# Fitting a helical minibinder to the Obg domain

The surface covered by this binder consists mostly of loops, rich in arginine and glycine, on the Obg domain of the GTPase Obg from *Nitrosococcus oceani*. Arginine offers a partner both a positive charge and a long side chain to lie against, while glycine leaves the backbone accessible for hydrogen bonding.

Target sequence: MKFIDEAIIKVQAGAGGHGCLSFRREKFIPFGGPDGGDGGNGGSIYLIADKNINTLVDFRHQHHFRARRGENGRGRLQTGKSSEDIYIPVPLGTEAWEAETGELLGDLTRPGQTLLVAKGGAHGLGNARFKSSTNRAPRKTTQGKPGEERTLRLELKLL

Starting binder, 63 residues: MTEAESNEYIRQMNEADYAGSAAAFRRVWRNWLRQLAADGESRELIQQVYDQYMDQVRELEAQ

Structure prediction before any mutation:
Amino acid sequence: MKFIDEAIIKVQAGAGGHGCLSFRREKFIPFGGPDGGDGGNGGSIYLIADKNINTLVDFRHQHHFRARRGENGRGRLQTGKSSEDIYIPVPLGTEAWEAETGELLGDLTRPGQTLLVAKGGAHGLGNARFKSSTNRAPRKTTQGKPGEERTLRLELKLL
Amino acid sequence: MTEAESNEYIRQMNEADYAGSAAAFRRVWRNWLRQLAADGESRELIQQVYDQYMDQVRELEAQ
């Protein structure tokens, strides 16, 4: 196996947004039922093969990539906006390894091919999700989950 | 506190997070907590709002 370039990068996917604790409540109107919406998902991080990139040298001065957190949910069942994914362009022939485990994550050989390298955190659930016949006004919510964090070893190969 | 008021606090907190402003996020969050207390909301509700967003405050401050 031959390679001609190597880089180490850190990737941090975004956390999910929190679910909302909310009840319908208008001025001068009695307290209503639960309507907290879910959060949005955090942004994931991908590598993408780009035929116009020929080296890994740019990673020498930008080697940390962080996707954004998903938005928190709101009342009236408003789901928080999921965050955009990040696509990191790499040369054709790039292999990605998880640096701490030595696991091969994938090999980018075709233009436009993508490889998921850090999954965004799942959104939290709003209190409306927990309404039941025995709990008509739940105060339970869940928090958004952390996004994945990885250190990648990138190896550029021609063969 | 009305639902519309609470939603506006959360909207501003989401906006502050997007802008990367820990200071703006913390300011809106603390103003919300103060207004909940001023409106006579239960200690339990105020504590839940405090706890739910504290991790996000810490995350933003660490960036």

The binder met the target mainly through its first and third helices. Each variant made one change to the working design, meaning the best design found up to that point. All structures and shifts in binding were computed, and none was checked by measurement.

## Variant 1: tyrosine in place of Asp17

In the model, tyrosine in place of Asp17 made the binder hold the target far less tightly. The aspartate, on the first helix, had only grazed the target's Arg68 and Arg69, and the variant could not be placed reliably. Lost charge attraction or added bulk may have mattered, but such light contacts did not explain so large an effect.

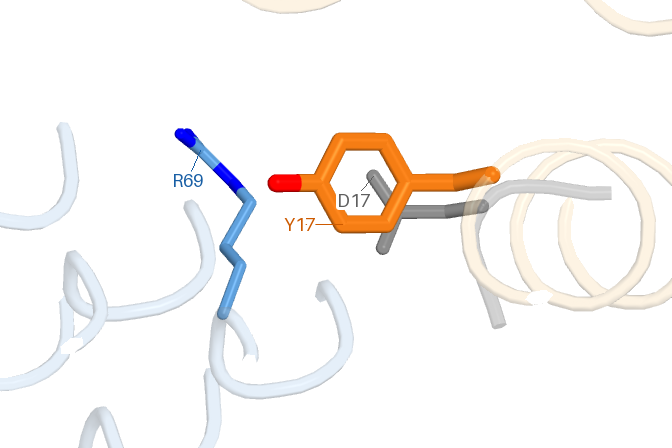
Tyrosine in place of Asp17, with the old side chain gray, the new one orange and the target's Arg69 blue. Dashes in these pictures mark polar contacts in a single prediction; the text follows the consensus of the predictions, so the two can differ.

## Variant 2: tyrosine in place of Asn7

Modelling tyrosine in place of Asn7 suggested much poorer binding. This first-helix asparagine had rested against the target's Gly75 and hydrogen-bonded to its backbone. No dependable complex emerged with tyrosine, perhaps because such a close approach left little room for a ring.

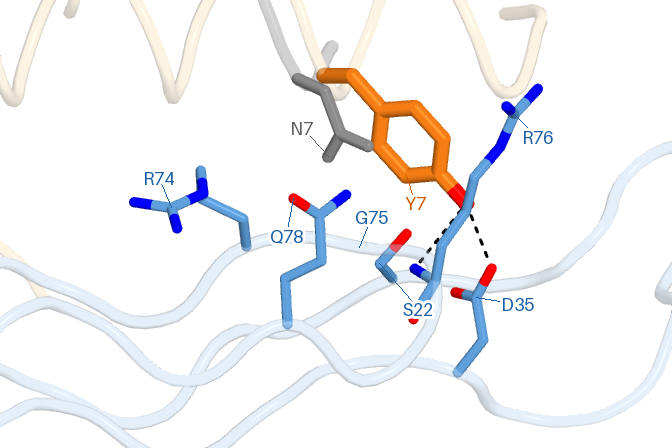
Tyrosine in place of Asn7, with target residues including Arg74, Gly75 and Arg76.

## Variant 3: tyrosine in place of Glu3

When tyrosine was put in place of Glu3, predicted binding declined sharply. Near the start of the first helix, glutamate had hydrogen-bonded to the target's Ser22 and paired backbone to backbone with Arg25. It had also engaged the target's Arg76 through packing, a salt bridge and a hydrogen bond to that residue's backbone.

Tyrosine merely brushed the target's Ser22 and Phe23, and the binder's Gln48 lost a hydrogen bond to target Arg139. A bulky neutral ring apparently could not sustain the polar network.

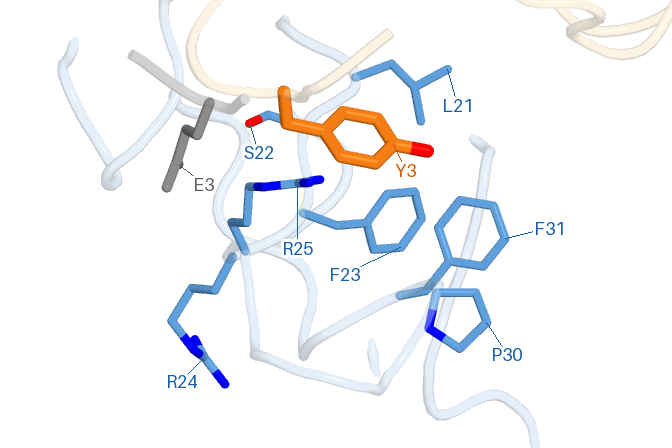
Tyrosine in place of Glu3, with target residues including Ser22, Phe23 and Arg25.

## Variant 4: phenylalanine in place of Tyr53

Phenylalanine in place of Tyr53 left the binder with a far weaker predicted hold. The tyrosine, on the third helix, had packed against the target's His18 and Asn72, and the variant's placement was uncertain. Only a hydroxyl group had been removed, and it had made no evident hydrogen bond to the target, so the contacts left the loss unexplained.

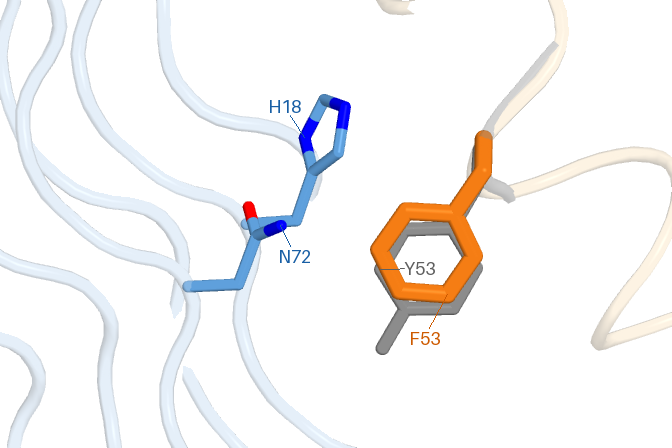
Phenylalanine in place of Tyr53, overlaid on the earlier design's pose beside the target's His18 and Asn72.

## Variant 5: phenylalanine in place of Glu41

Calculations on phenylalanine in place of Glu41 pointed to much poorer binding. From a binder loop, the glutamate had formed a salt bridge with the target's Arg25. The variant gave no trustworthy complex, plausibly because an uncharged ring could not replace that attraction.

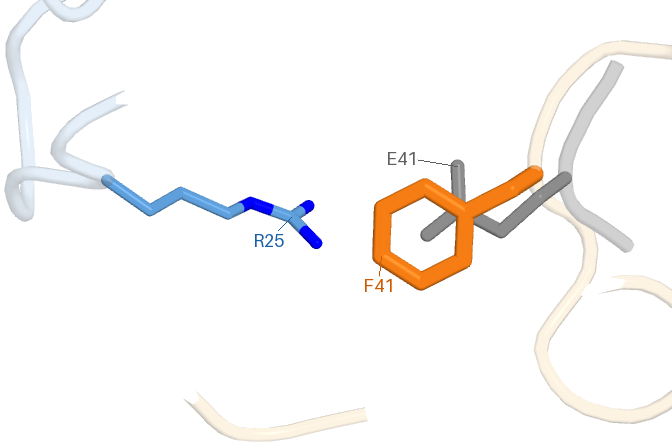
Phenylalanine in place of Glu41, with the target's Arg25.

## Variant 6: leucine in place of Tyr18

With leucine in place of Tyr18, predicted binding declined. The binder's backbone at this first-helix position still hydrogen-bonded to the target's Arg68, but the tyrosine's packing against that arginine was gone. Branched leucine may have suited the site less well than a flat ring.

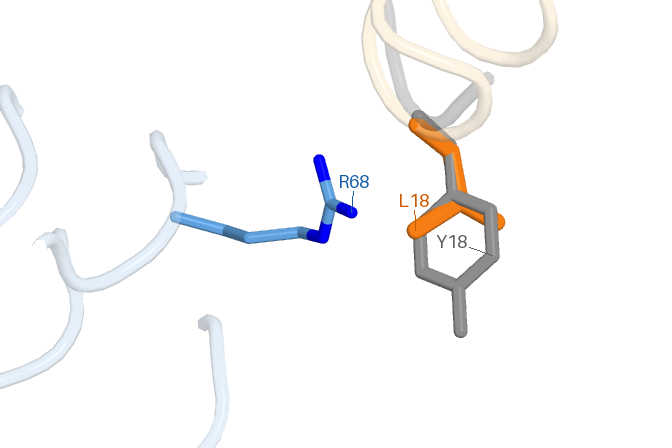
Leucine in place of Tyr18, with the target's Arg68.

## Variant 7: aspartate in place of Glu3

In the model, aspartate in place of Glu3 left the binder's hold about the same, and the change was not kept. The shorter acid preserved the backbone pairing with target Arg25 and the packing and salt bridge with Arg76, while losing the hydrogen bonds to Ser22 and the Arg76 backbone. Elsewhere, binder Leu45 gained packing against target Leu21, and binder Asp55 lost its hydrogen bond to target His18. At position 3, charge seemed to matter more than reach.

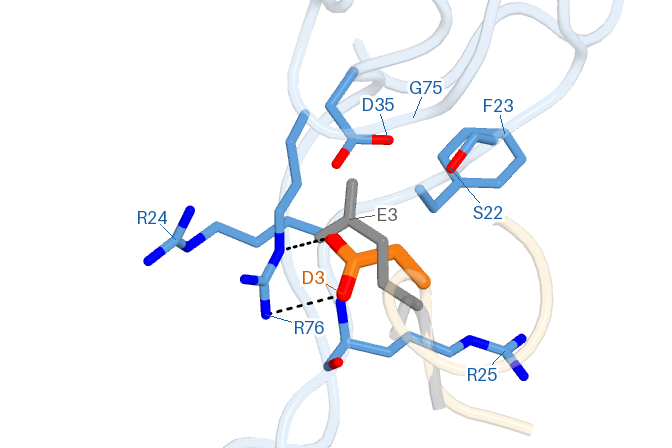
Aspartate in place of Glu3, with target residues including Ser22, Arg25 and Arg76.

## Variant 8: threonine in place of Tyr53

Modelling threonine in place of Tyr53 suggested far poorer binding. No reliable arrangement was found. Threonine has a hydroxyl too, but it was probably too short to reproduce the ring's packing against the target's His18 and Asn72.

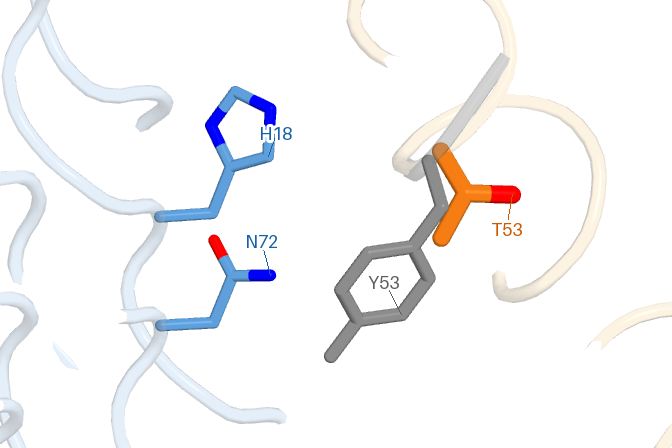
Threonine in place of Tyr53, overlaid on the earlier design's pose beside the target's His18 and Asn72.

## Variant 9: leucine in place of Gln56

When leucine was introduced in place of Gln56, predicted binding fell steeply. This third-helix glutamine had lain against the target's Arg69 and hydrogen-bonded to Asn72. A leucine side chain can pack but cannot hydrogen-bond, a possible cause, although the variant's structure was too uncertain to show it.

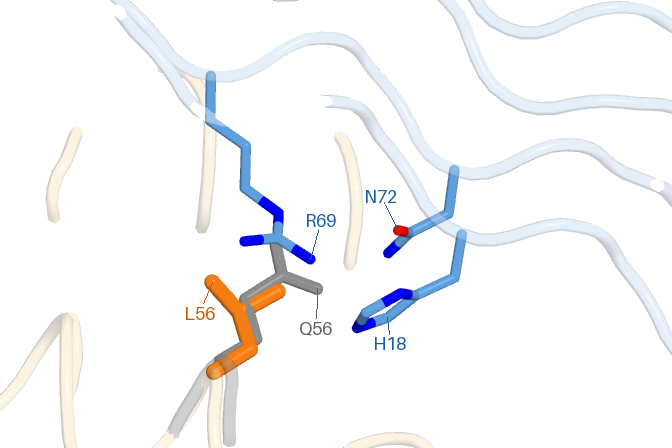
Leucine in place of Gln56, overlaid on the earlier design's pose beside the target's His18, Arg69 and Asn72.

## Variant 10: glutamate in place of Asp55

Glutamate in place of Asp55 greatly loosened the binder's predicted hold. Aspartate had hydrogen-bonded from the third helix to the target's His18, whereas the longer acid made no lasting contact. Variant 7 had lost the same bond without a net penalty, so that loss alone seemed an incomplete explanation.

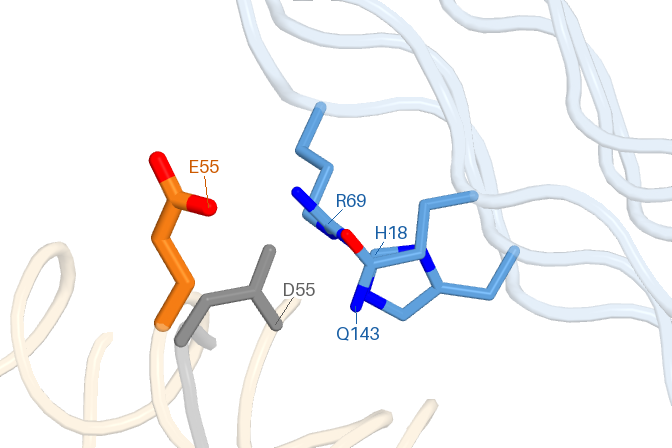
Glutamate in place of Asp55, with the target's His18, Arg69 and Gln143.

## Variant 11: asparagine in place of Glu3

Calculations on asparagine in place of Glu3 indicated poorer binding. Asparagine hydrogen-bonded to the target's Ser22 and Asp35 and to the backbone of Phe23 and Arg25, and it packed against Arg24 and Arg76. The change removed a like-charge encounter with target Asp35, but also the salt bridge to Arg76. Since similarly sized aspartate had been tolerated, neutral hydrogen bonds appeared to be no substitute for the charge.

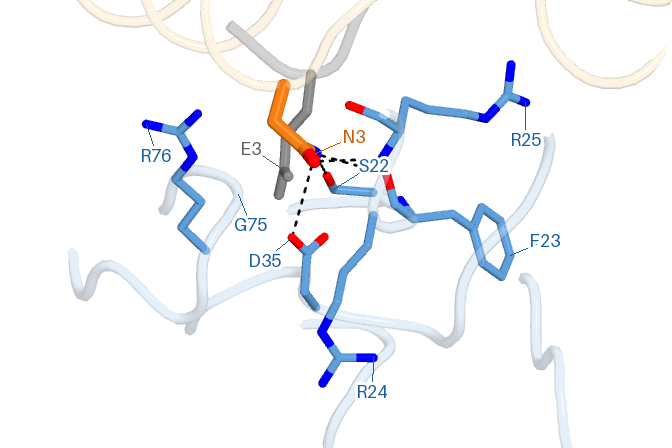
Asparagine in place of Glu3, with target residues including Ser22, Asp35 and Arg76.

## Variant 12: alanine in place of Tyr18

With alanine in place of Tyr18, predicted binding held roughly steady, and tyrosine was retained. Like leucine, alanine kept only the backbone hydrogen bond to the target's Arg68. The ring's packing therefore seemed dispensable, and leucine's penalty more likely arose from its own side chain.

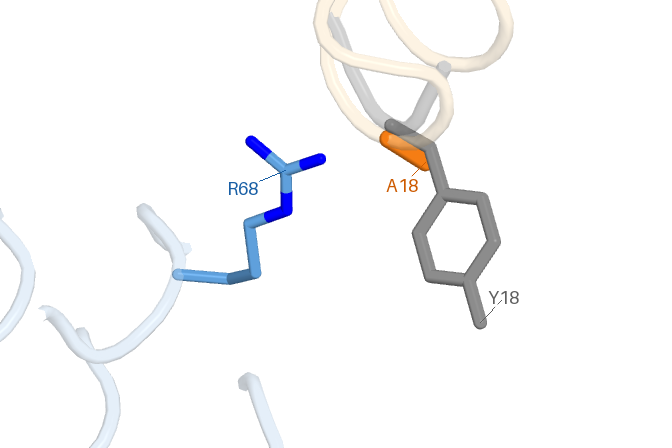
Alanine in place of Tyr18, with the target's Arg68.

## Variant 13: histidine in place of Asp55

In the model, histidine in place of Asp55 weakened the binder's hold. The hydrogen bond to target His18 disappeared, and the new side chain found no stable partner. The target's Arg69 also gained a hydrogen bond from binder Gln56 and lost its salt bridge with binder Glu59, so part of the cost may have been indirect.

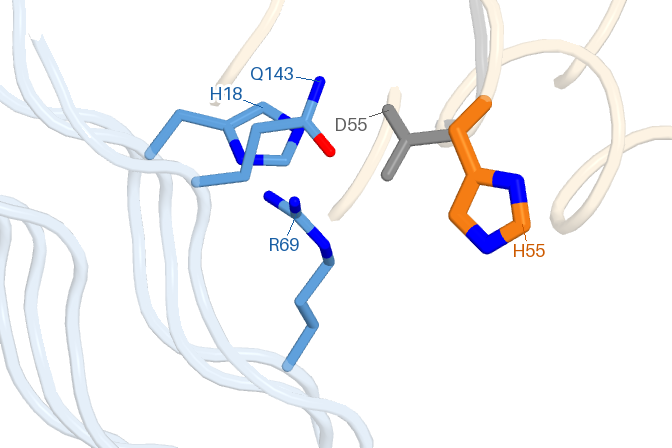
Histidine in place of Asp55, with the target's His18, Arg69 and Gln143.

## Variant 14: arginine in place of Tyr53

Modelling arginine in place of Tyr53 suggested much poorer binding. Tyrosine had rested on the target's His18 and Asn72, but this variant could not be positioned with confidence. Taken with phenylalanine and threonine, the result implied that the position needed the ring and its hydroxyl together.

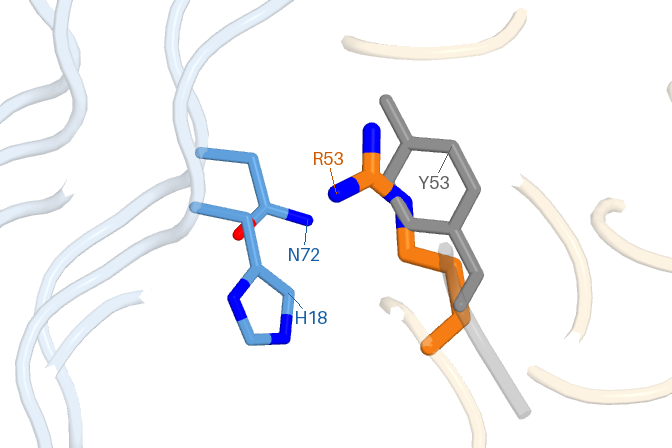
Arginine in place of Tyr53, with the target's His18 and Asn72.

## Variant 15: threonine in place of Gln52

When threonine was put in place of Gln52, predicted binding improved. This third-helix position still packed against the target's His18 and hydrogen-bonded to it through the binder's backbone, which now also bonded to target Gln143. The glutamine's hydrogen bond to the backbone of target Gly19 was lost, as was a bond from binder Gln48 to target Arg139.

The smaller side chain may have let the helix settle more favorably against the target. This variant replaced the starting sequence as the working design.

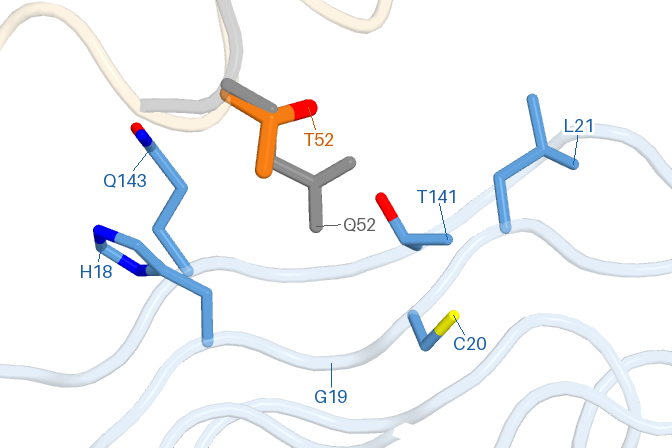
Threonine in place of Gln52, with target residues including His18, Gly19 and Gln143.

## Variant 16: methionine in place of Tyr18

Methionine in place of Tyr18 made the predicted hold far weaker than that of the new working design. As with leucine and alanine, only the backbone hydrogen bond to target Arg68 remained. The same contact thus accompanied very different outcomes and could not account for them.

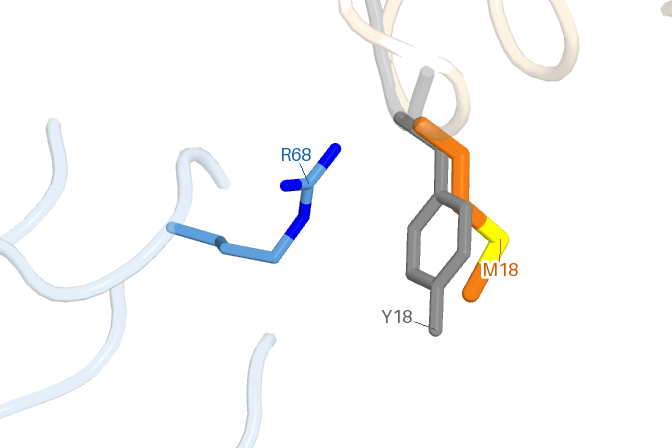
Methionine in place of Tyr18, with the target's Arg68.

## Variant 17: asparagine in place of Glu44

Calculations on asparagine in place of Glu44 suggested essentially unchanged binding. Neither residue touched the target consistently from this third-helix position, which probably explained the indifference. The change was not carried forward.

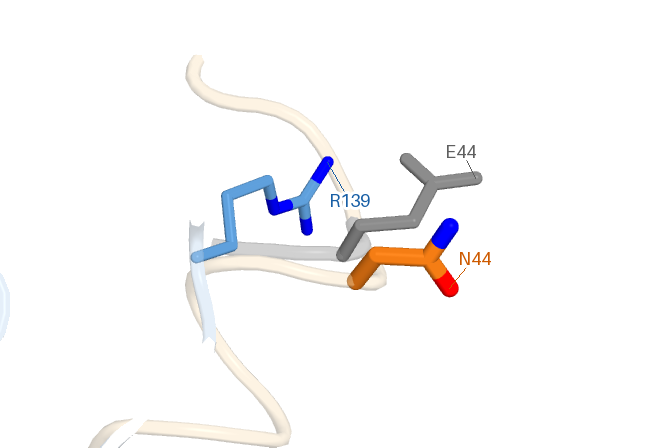
Asparagine in place of Glu44, with the target's Arg139.

## Variant 18: lysine in place of Gln48

When lysine was introduced in place of Gln48, predicted binding improved. The third-helix glutamine had packed against target Leu21 and hydrogen-bonded to the backbone of Arg139. Lysine gave up that bond, kept the Leu21 contact, and added packing and a hydrogen bond with target Thr141.

Its long hydrocarbon stem and terminal amino group seemed well matched to a site with both nonpolar and polar parts. Lys48 joined Thr52 in the working design.

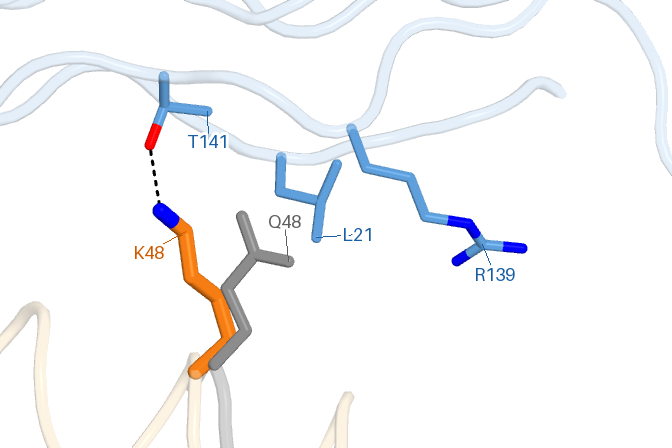
Lysine in place of Gln48, with the target's Leu21, Arg139 and Thr141.

## Variant 19: glutamate in place of Lys48

In the model, glutamate in place of Lys48 greatly weakened the binder's hold, so lysine stayed. Packing against target Leu21 survived, but the contacts with Thr141 vanished. Glutamate is shorter and its carboxylate cannot donate a hydrogen bond, which may explain the loss. It formed no compensating salt bridge with target Arg139.

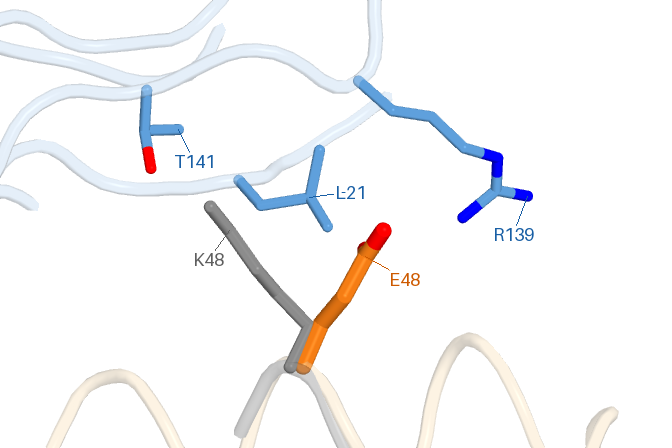
Glutamate in place of Lys48, with the target's Leu21, Arg139 and Thr141.

## What the target wants from a binder

The best design overall carried threonine in place of Gln52 and lysine in place of Gln48. It was predicted to bind better than the starting design, with a confidently modelled interface.

Final sequence: MTEAESNEYIRQMNEADYAGSAAAFRRVWRNWLRQLAADGESRELIQKVYDTYMDQVRELEAQ

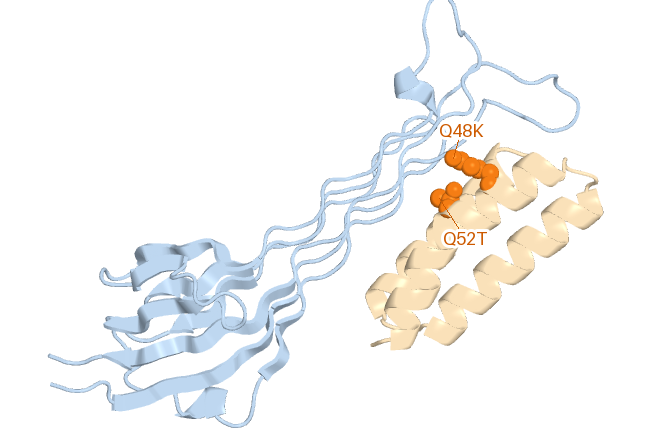
The final complex, with the target pale blue, the binder pale orange and the changed side chains, Lys48 and Thr52, as orange spheres.

On the first helix, the predictions favored an acid at position 3 to pair with target Arg76, and a compact amide at position 7 against target Gly75. They preferred aspartate to tyrosine at position 17, and tyrosine or alanine to leucine or methionine at 18. At loop position 41, they favored keeping the glutamate that paired with target Arg25.

On the third helix, they favored a long hydrogen-bond donor, Lys48, against target Leu21 and Thr141, and the small Thr52 beside target His18. The binder's aromatic Tyr53, short acid Asp55 and polar Gln56 outperformed every replacement tried along the target's His18, Arg69 and Asn72. Binder residues Ile10, Asn14 and Glu59 also lay in the interface, but their preferences went untested.

The changes to avoid, by these predictions, were aromatic rings in place of polar contact residues, loss of the acids facing target Arg25 and Arg76, and glutamate at position 48 or 55. Even on this arginine-rich surface, negative charge appeared to help only where it was suitably placed.